# Nanobody design against a bacterial DUF4242 domain-containing protein

Target sequence: MAPMHTYMVDCDLPGMTREQLAGSQARIQRACEQAAARGDVVRYLRAIWVPVDGRVMYLFQAPDATAVEAVCRAAEVPFLRVVDAVDGNGL

Starting nanobody, numbered sequentially like the target: QVQLVESGGGLVQPGGSLRLSCAASGFISGFIIMGWYRQAPGKQRELVARFATEFFTTYADSVKGRFTISGDNAKNTVYLQMNSLKPEDTAVYYCNAKVRLSSSSGILQDYWGQGTQVTVSS

Modelled complex:
């Protein structure tokens, strides 16, 4: 049984609108449900959006980064990187 | 290592239409973000449109409603449909592609085409 880790998905999406962000979150949630149906546990937590910089970071819990990448590709969320992260409140 | 081939420029009358295309070739290991920039004589290069996916497109205000960007991810190709062209749209149009180097670095490498001339005049 693989332990769950937190992942940050870093995206550079200048000009993104609130509607596009909301749509991306709905697609992510659907992709996570489809992954769960295949036995791949990927839990979406939240997004942090910095509109002035055109940056958005999506947070996940998953057993590895590959599972997160597959969800993001299925949700059509183009990303710069997927990196291991730690929630400072959980230290 | 990535080459961009633009096509579709030319001379057109005001109110006319043109369709630009740009194909990326070479080694591509990650997601591509593609787009079009333009530069008129004596002016700085400006963004026209950017395509990451059909859900993430961006337009300059000056072209919104007249230009449509679309892409074919299987072919690493982006298209710019330019309708209702105006003399102010006259410029060299450059294709840009941003290619991910690795999933862990967060670095995109920029590639530029040679440019294609669009001229709108009576």
């Amino acid at each position: 049984m693989a332990p769950m880790h937190t992942y940050m998905v870093d995206c550079d999406l200048p000009g993104m609108t609130r509607e596009q962000l909301a749509g991306s979150q709905a697609r992510i949630q659907r992709a996570c449900e489809q992954a769960a149906a295949r036995g791949d546990v990927v839990r979406y937590l939240r997004a942090i959006w910095v509109p002035v910089d055109g940056r958005v970071m999506y947070l996940f819990q998953a057993p590895d980064a590959t599972a997160v990448e597959a969800v993001c590709r299925a949700a059509e969320v183009p990303f710069l990187r997927v990196v291991d992260a730690v929630d400072g409140n959980g230290l | 290592q990535v080459q961009l081939v633009e096509s579709g420029g030319g001379l057109v009358q005001p109110g006319g239409s043109l369709r630009l295309s740009c194909a990326a070739s070479g080694f591509i290991s990650g997601f591509i973000i593609m787009g079009w920039y333009r530069q008129a004589p004596g002016k700085q290069r400006e963004l026209v449109a950017r395509f990451a996916t059909e859900f993430f497109t961006t337009y300059a205000d000056s072209v919104k409603g007249r230009f449509t960007i679309s892409g074919d991810n299987a072919k690493n190709t982006v298209y710019l449909q330019m309708n209702s062209l105006k003399p102010e749209d006259t410029a060299v149009y450059y294709c840009n592609a941003k290619v991910r180097l690795s999933s862990s670095s967060g670095i995109l490498q920029d590639y530029w085409g040679q440019g294609t001339q669009v001229t709108v005049s009576s």

All structures and binding outcomes described here were predicted by computation, and none came from an assay.

## Design 1: S105F

S105F, in the nanobody's CDR3, was expected to hurt binding. The serine had only grazed the target's R81, and with phenylalanine there the complex could not be modelled with confidence. A large hydrophobic ring may have been a poor fit beside a charged residue at the edge of the site. The starting sequence remained the baseline.

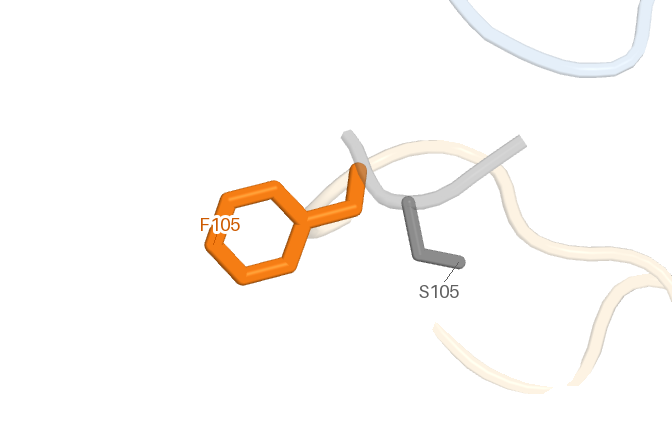
S105F is shown with the old side chain in gray and the new one in orange; target residues, blue in these close-ups, are too distant to appear here. These views use one predicted model apiece and draw its polar contacts as dashes; the text follows the consensus of the predictions, so the two can differ.

## Design 2: T53A

The CDR2 substitution T53A was predicted to hurt and was dropped. Threonine had rested against P78 in a target loop, while the alanine variant had no reliable placement on the target. Alanine lacks threonine's hydroxyl and the methyl beside it, so it was plausibly too short to hold this loop.

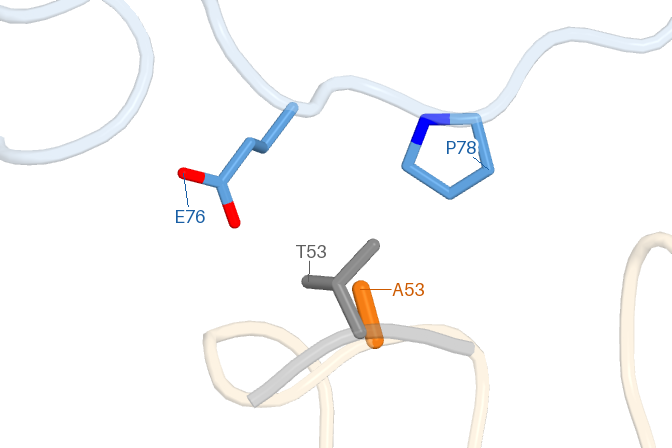
T53A is shown with target E76 and P78.

## Design 3: F55G and F56W

Together, F55G and F56W were expected to hurt, so the baseline stood. Binder F55 had lain against target R27 and E76, with its backbone hydrogen-bonded to Q20. Its CDR2 neighbour F56 had nestled among target L13, M16, Q20 and P78. The variant gave no dependable model of the complex. Glycine removed one ring and tryptophan enlarged the other, and either could have spoiled the fit.

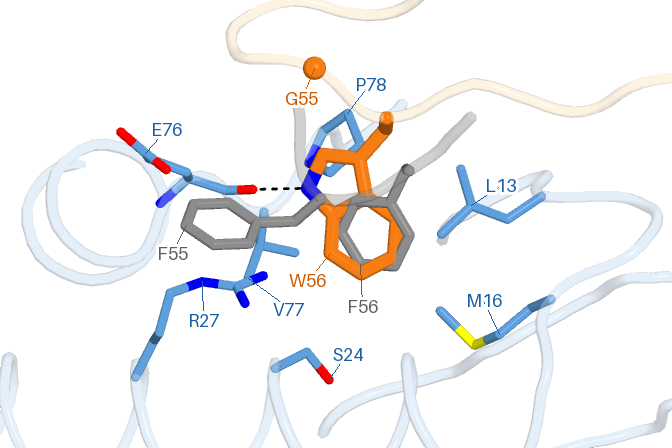
F55G and F56W are shown with target L13, M16, S24, R27, E76, V77 and P78.

## Design 4: S104N

With S104N in CDR3, predicted binding was about unchanged. Serine had brushed the target's R81, and asparagine brushed both R81 and V82. Swapping one small polar side chain for another apparently mattered little at such a peripheral position. The baseline kept its serine.

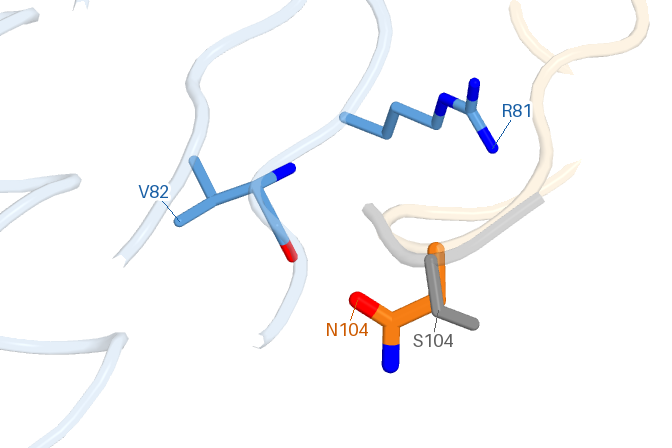
S104N is shown with target R81 and V82.

## Design 5: T58N and L108V

The pair T58N and L108V was expected to help, and became the new baseline. In CDR2, T58 had hydrogen-bonded to the backbone of target P14, whereas N58 sat against G15. In CDR3, the shorter V108 kept only a light touch on target L80, which L108 had pressed against. Binder I32 gained contact with L80, and binder F31 came away from target P78. These shifts did not clearly explain the gain, and neither substitution could be credited alone.

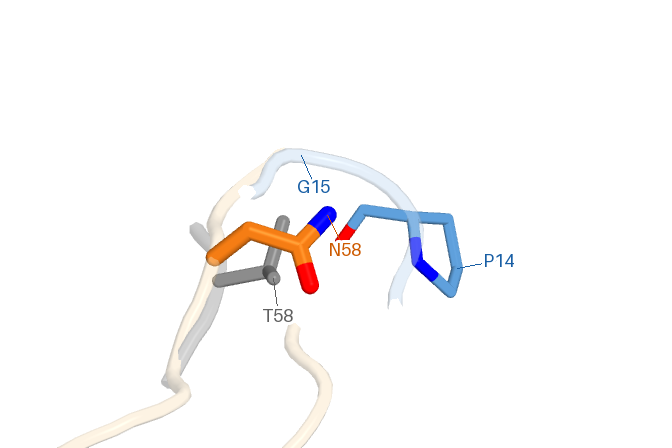
T58N is shown with target P14 and G15.

## Design 6: F55L

On its own, F55L was predicted to hurt badly and was discarded. Phenylalanine had spanned the target's helical R27 and loop residue E76, with a backbone hydrogen bond to Q20. The leucine variant could not be placed with confidence. Leucine is also hydrophobic, which suggested that the site needed something more specific, perhaps a flat aromatic face to lie along the arginine.

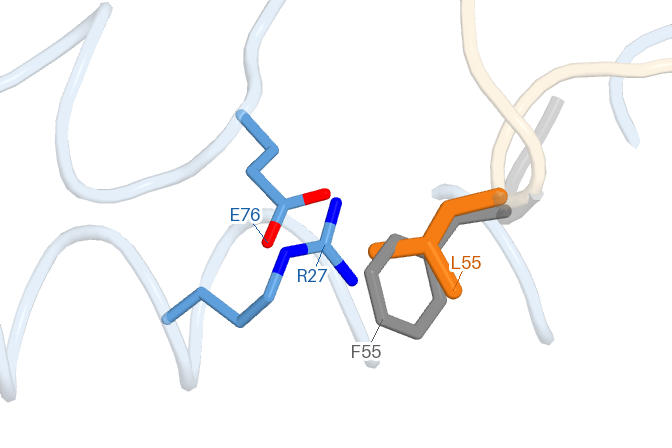
F55L is shown with target R27 and E76.

## Design 7: S103R

S103R in CDR3 was expected to help and was carried forward. Serine had formed a backbone-to-backbone hydrogen bond with target V82. Arginine instead lay near target R73, a pairing of like charges that would normally be unfavorable.

The pose also shifted. Binder F31 settled onto target P78, F79 and L80, while binder I32, A52 and T53 lost contact with L80, P78 and E76, respectively. The arginine's own contact did not explain the improvement, which may have come from this repacking.

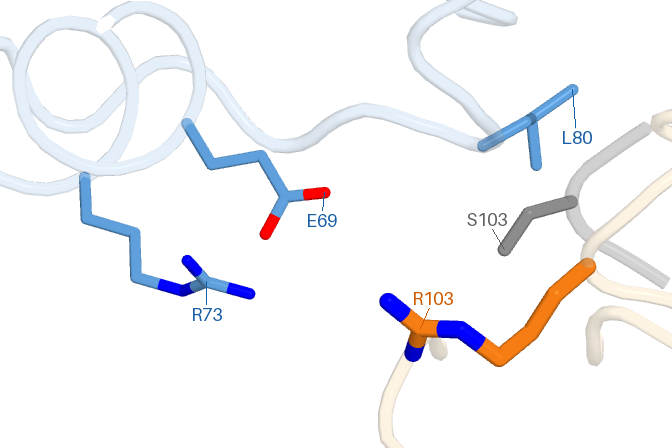
S103R is shown with target E69, R73 and L80, with the old binder laid onto the new pose.

## Design 8: R50W and F55N

Combining R50W and F55N in CDR2 was expected to hurt, and neither was kept. W50 preserved the arginine's contact and backbone-directed hydrogen bond with target P14, and also reached L13. N55 hydrogen-bonded to target E76 but gave up the ring's packing against R27 and E76. Binder F31 left target P78, F79 and L80, with binder I32 and I33 partly taking over. Losing the F55 ring was a plausible cause, given design 6, although the two substitutions were not separated.

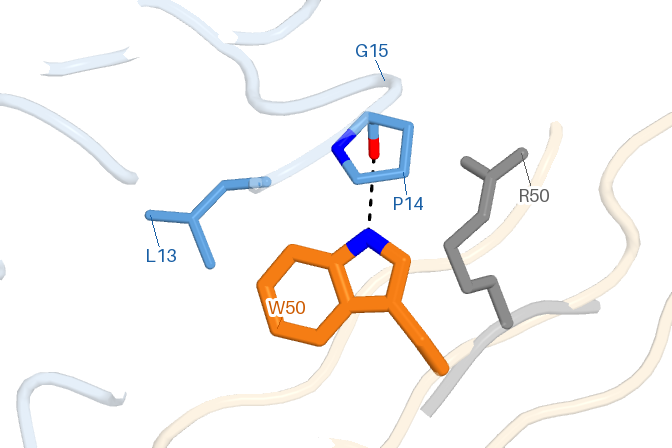
R50W is shown with target L13, P14 and G15.

## Design 9: F56Y, R100M and S104W

F56Y, R100M and S104W were jointly predicted to hurt severely, leaving the baseline as it was. No trustworthy pose emerged. Tyrosine added a hydroxyl where F56 had fitted among target L13, M16, Q20 and P78. Methionine could not replace the hydrogen bonds from binder R100 to the backbone of target F79 and L80. Tryptophan added bulk where the S104 backbone had bonded to target R81. Any of these could have been responsible.

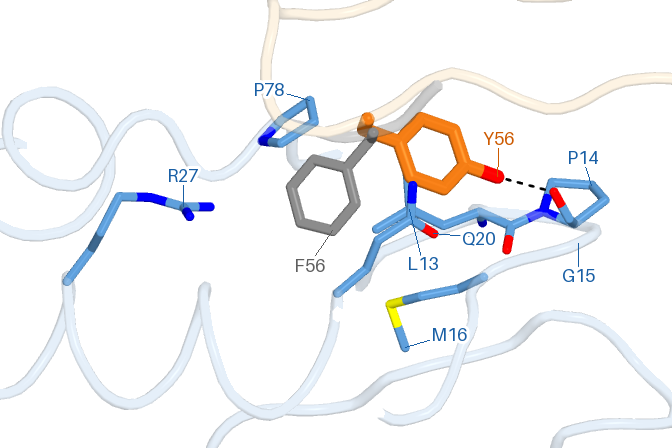
F56Y is shown with target L13, P14, G15, M16, Q20, R27 and P78.

## Design 10: R100Y

The single CDR3 substitution R100Y was expected to hurt and was set aside. Tyrosine still lay against target L80 and formed a hydrogen bond to D12, but arginine's bonds to the F79 and L80 backbone were gone. So were the salt bridge from binder K98 to target D12, the bond from binder R50 to the P14 backbone, and the bond from the binder's S104 backbone to R81. Arginine's long, flexible hydrogen-bond donor seemed to suit the exposed target backbone better than a rigid ring did.

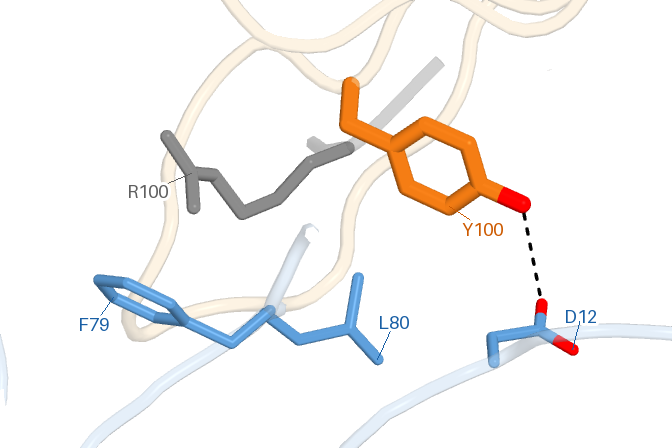
R100Y is shown with target D12, F79 and L80.

## Design 11: F55V, R103G and S104D

For F55V, R103G and S104D together, the prediction was that they would hurt greatly, and all were dropped. The bound arrangement was too uncertain to interpret. Valine removed the ring that had covered target R27 and E76, glycine removed the charge near target R73, and aspartate replaced a serine whose backbone had bonded to target R81. Earlier results made F55V a likely contributor, without clearing the others.

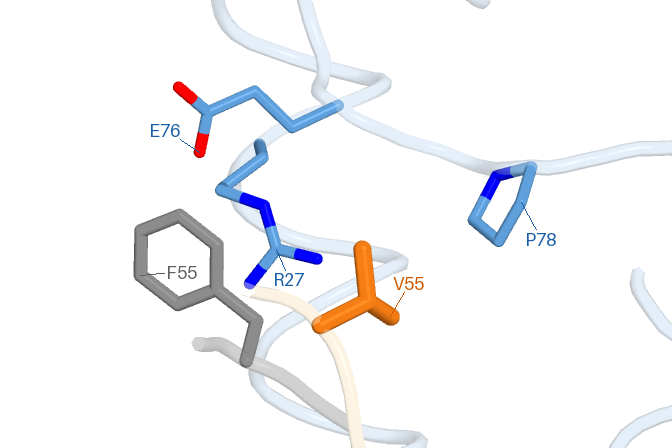
F55V is shown with target R27, E76 and P78.

## Design 12: F55L

F55L, now on the baseline carrying R103, was again expected to hurt badly and was not adopted. Phenylalanine had rested on target R27 and E76, and leucine once more yielded no convincing complex. The CDR3 substitution had apparently not relieved the dependence on this CDR2 ring.

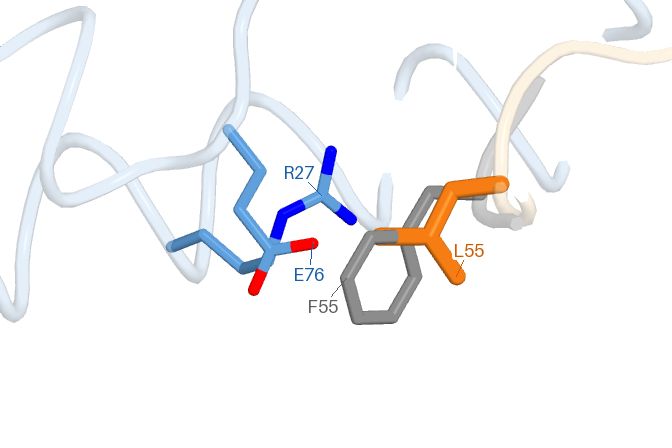
F55L is shown beside target R27 and E76.

## Design 13: K98R

K98R in CDR3 was predicted to help, and it joined the baseline. Both lysine and arginine formed a salt bridge with D12 on a target strand, so the partner stayed the same. Arginine's longer side chain ends in a flat guanidinium group that can engage both oxygens of a carboxylate, which may have given the bridge better geometry.

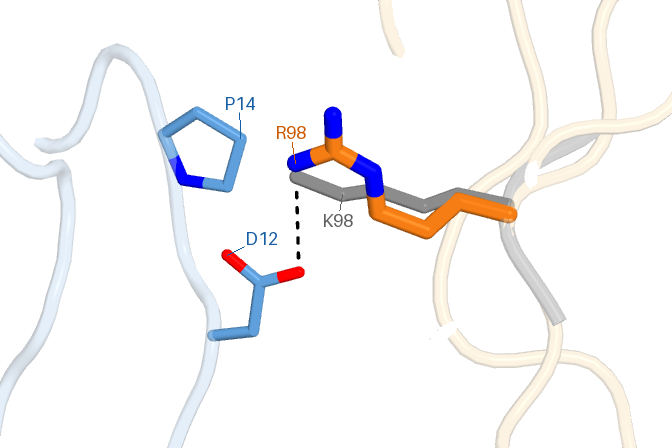
K98R is shown with target D12 and P14.

## Design 14: F55L

Applied to the R98 baseline, F55L was still expected to hurt severely, so phenylalanine stayed. This time leucine was modelled with the same contacts as phenylalanine: a backbone hydrogen bond to target Q20 and packing against R27 and E76. The contacts therefore did not explain the loss. Touching the same residues with a smaller, non-aromatic surface may simply have been insufficient.

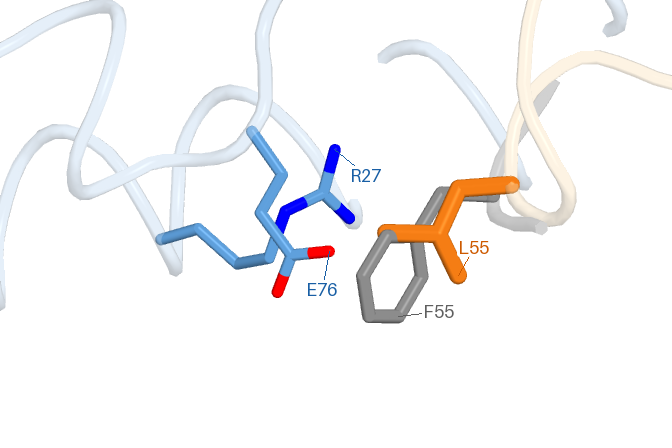
F55L is shown next to target R27 and E76.

## Design 15: T53A

When T53A was tried on this baseline, it was predicted to hurt greatly and was discarded. Threonine had again leaned on target P78, and with alanine no pose could be trusted. As in design 2, a lone methyl group seemed too little to engage this target loop.

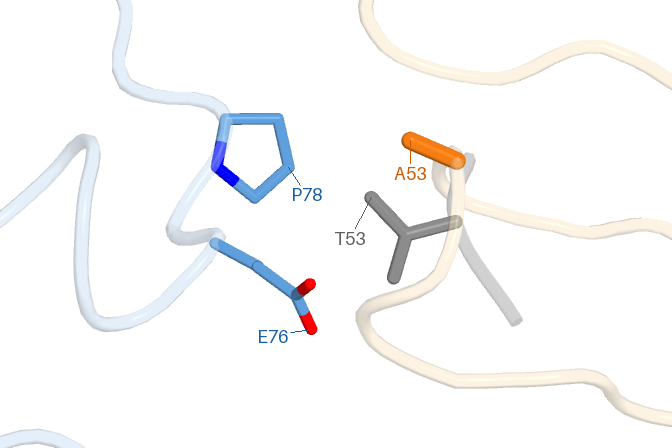
T53A is shown beside target E76 and P78.

## Design 16: T53N, R103Q and S104D

T53N, R103Q and S104D were expected to help as a set, and all entered the baseline. N53 exchanged threonine's packing on target P78 for a hydrogen bond to the E76 backbone. Binder R103 had by now formed a salt bridge with target E69 while remaining near the like-charged R73. Neutral Q103 gave up both and just grazed L80. D104, like serine, only brushed target R81. The new hydrogen bond and the relief of repulsion were both plausible benefits, but their contributions could not be separated.

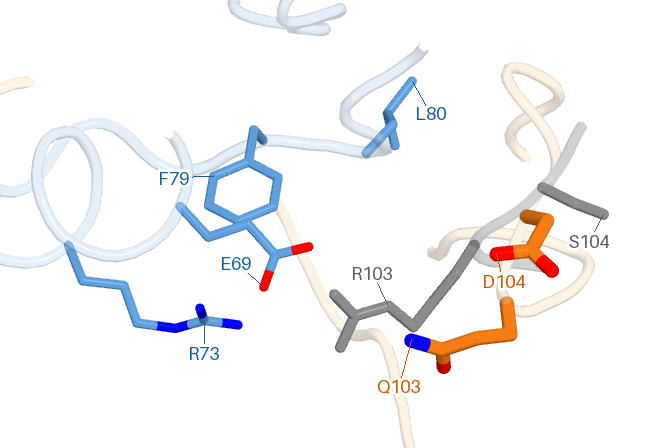
R103Q and S104D are shown with target E69, R73, F79 and L80.

## Design 17: N53S

N53S was expected to hurt, and asparagine was retained. Serine only skimmed target E76, losing the hydrogen bond to its backbone, and binder N58 also lost a bond to target Q20. Along with the alanine results, this suggested that position 53 needed enough side chain to engage the loop, either by packing as threonine did or by hydrogen bonding as asparagine did.

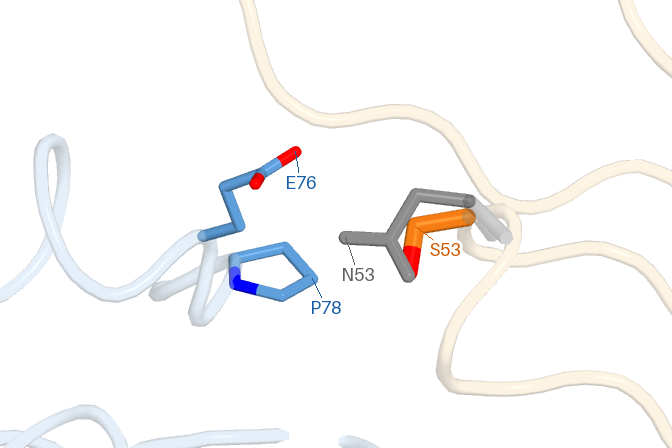
N53S is shown with target E76 and P78.

## Design 18: T57H, Q103L and V108Y

The combination of T57H, Q103L and V108Y was predicted to hurt and was not kept. H57 lost threonine's backbone hydrogen bond to target Q20. L103 made much more contact than glutamine had, lying against target A65, E69, F79 and V82 and bonding backbone to backbone with V82. Y108 kept valine's contact with target L80 but lost D12.

Binder R50 lost its bond to the target's P14 backbone, binder F56 came off Q20, and binder N58 switched its bond from the G15 backbone to that of P14. Binder A52 gained contact with target P78, and binder R100 approached the like-charged R73. The added CDR3 packing may have come at the expense of CDR2, though no single substitution could be blamed.

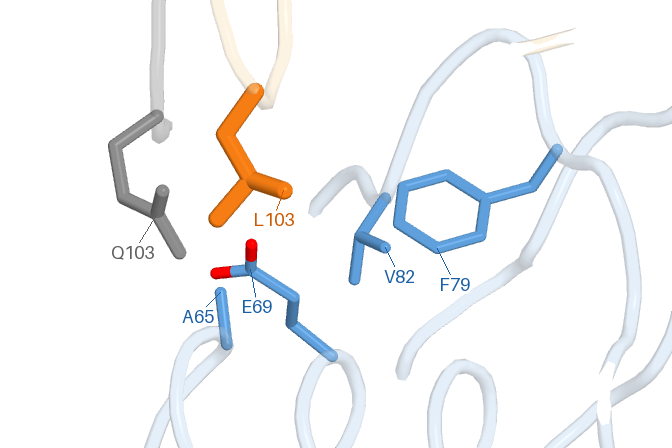
Q103L is shown with target A65, E69, F79 and V82, with the old binder laid onto the new pose.

## The best design and what the target wants

Design 16 was the best overall, with a confidently modelled interface and predicted binding far better than at the start. It carried T53N, T58N, K98R, S103Q, S104D and L108V.

Final sequence: QVQLVESGGGLVQPGGSLRLSCAASGFISGFIIMGWYRQAPGKQRELVARFANEFFTNYADSVKGRFTISGDNAKNTVYLQMNSLKPEDTAVYYCNARVRLSQDSGIVQDYWGQGTQVTVSS

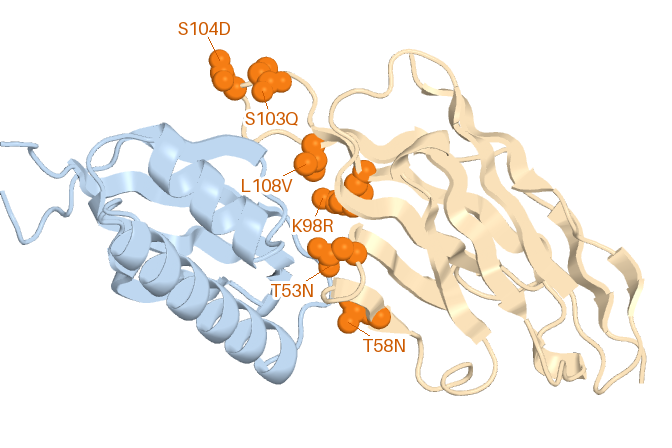
The final complex is shown with the target in pale blue, the binder in pale orange and the side chains that differ from the start as orange spheres.

In CDR2, the predictions favored aromatic packing surrounded by hydrogen bonds. Binder F55 against target R27 and E76 was the clearest requirement, since every design that replaced it fared worse. Binder F56 sat among target L13, M16, Q20 and P78, although its replacements were never tried alone. Around these rings, binder R50, N53 and N58 bonded to the target backbone at P14, E76 and G15, respectively. Target Q20 bonded to the binder's N58 and to its backbone at F55 and T57.

In CDR3, the predictions favored arginine at 98 to pair with target D12, and arginine at 100 to lie along target L80 and bond to its backbone. Binder V108 packed against D12 and L80, and the backbone of binder G106 bonded to target R55. Binder positions 103 and 104 were peripheral and accepted polar residues.

The predictions argued against replacing the ring at 55, even with leucine, against shrinking 53 to alanine or serine, and against tyrosine at 100 or phenylalanine at 105. New contacts were not expected to help when they came with the loss of established ones around target D12, P14 and Q20.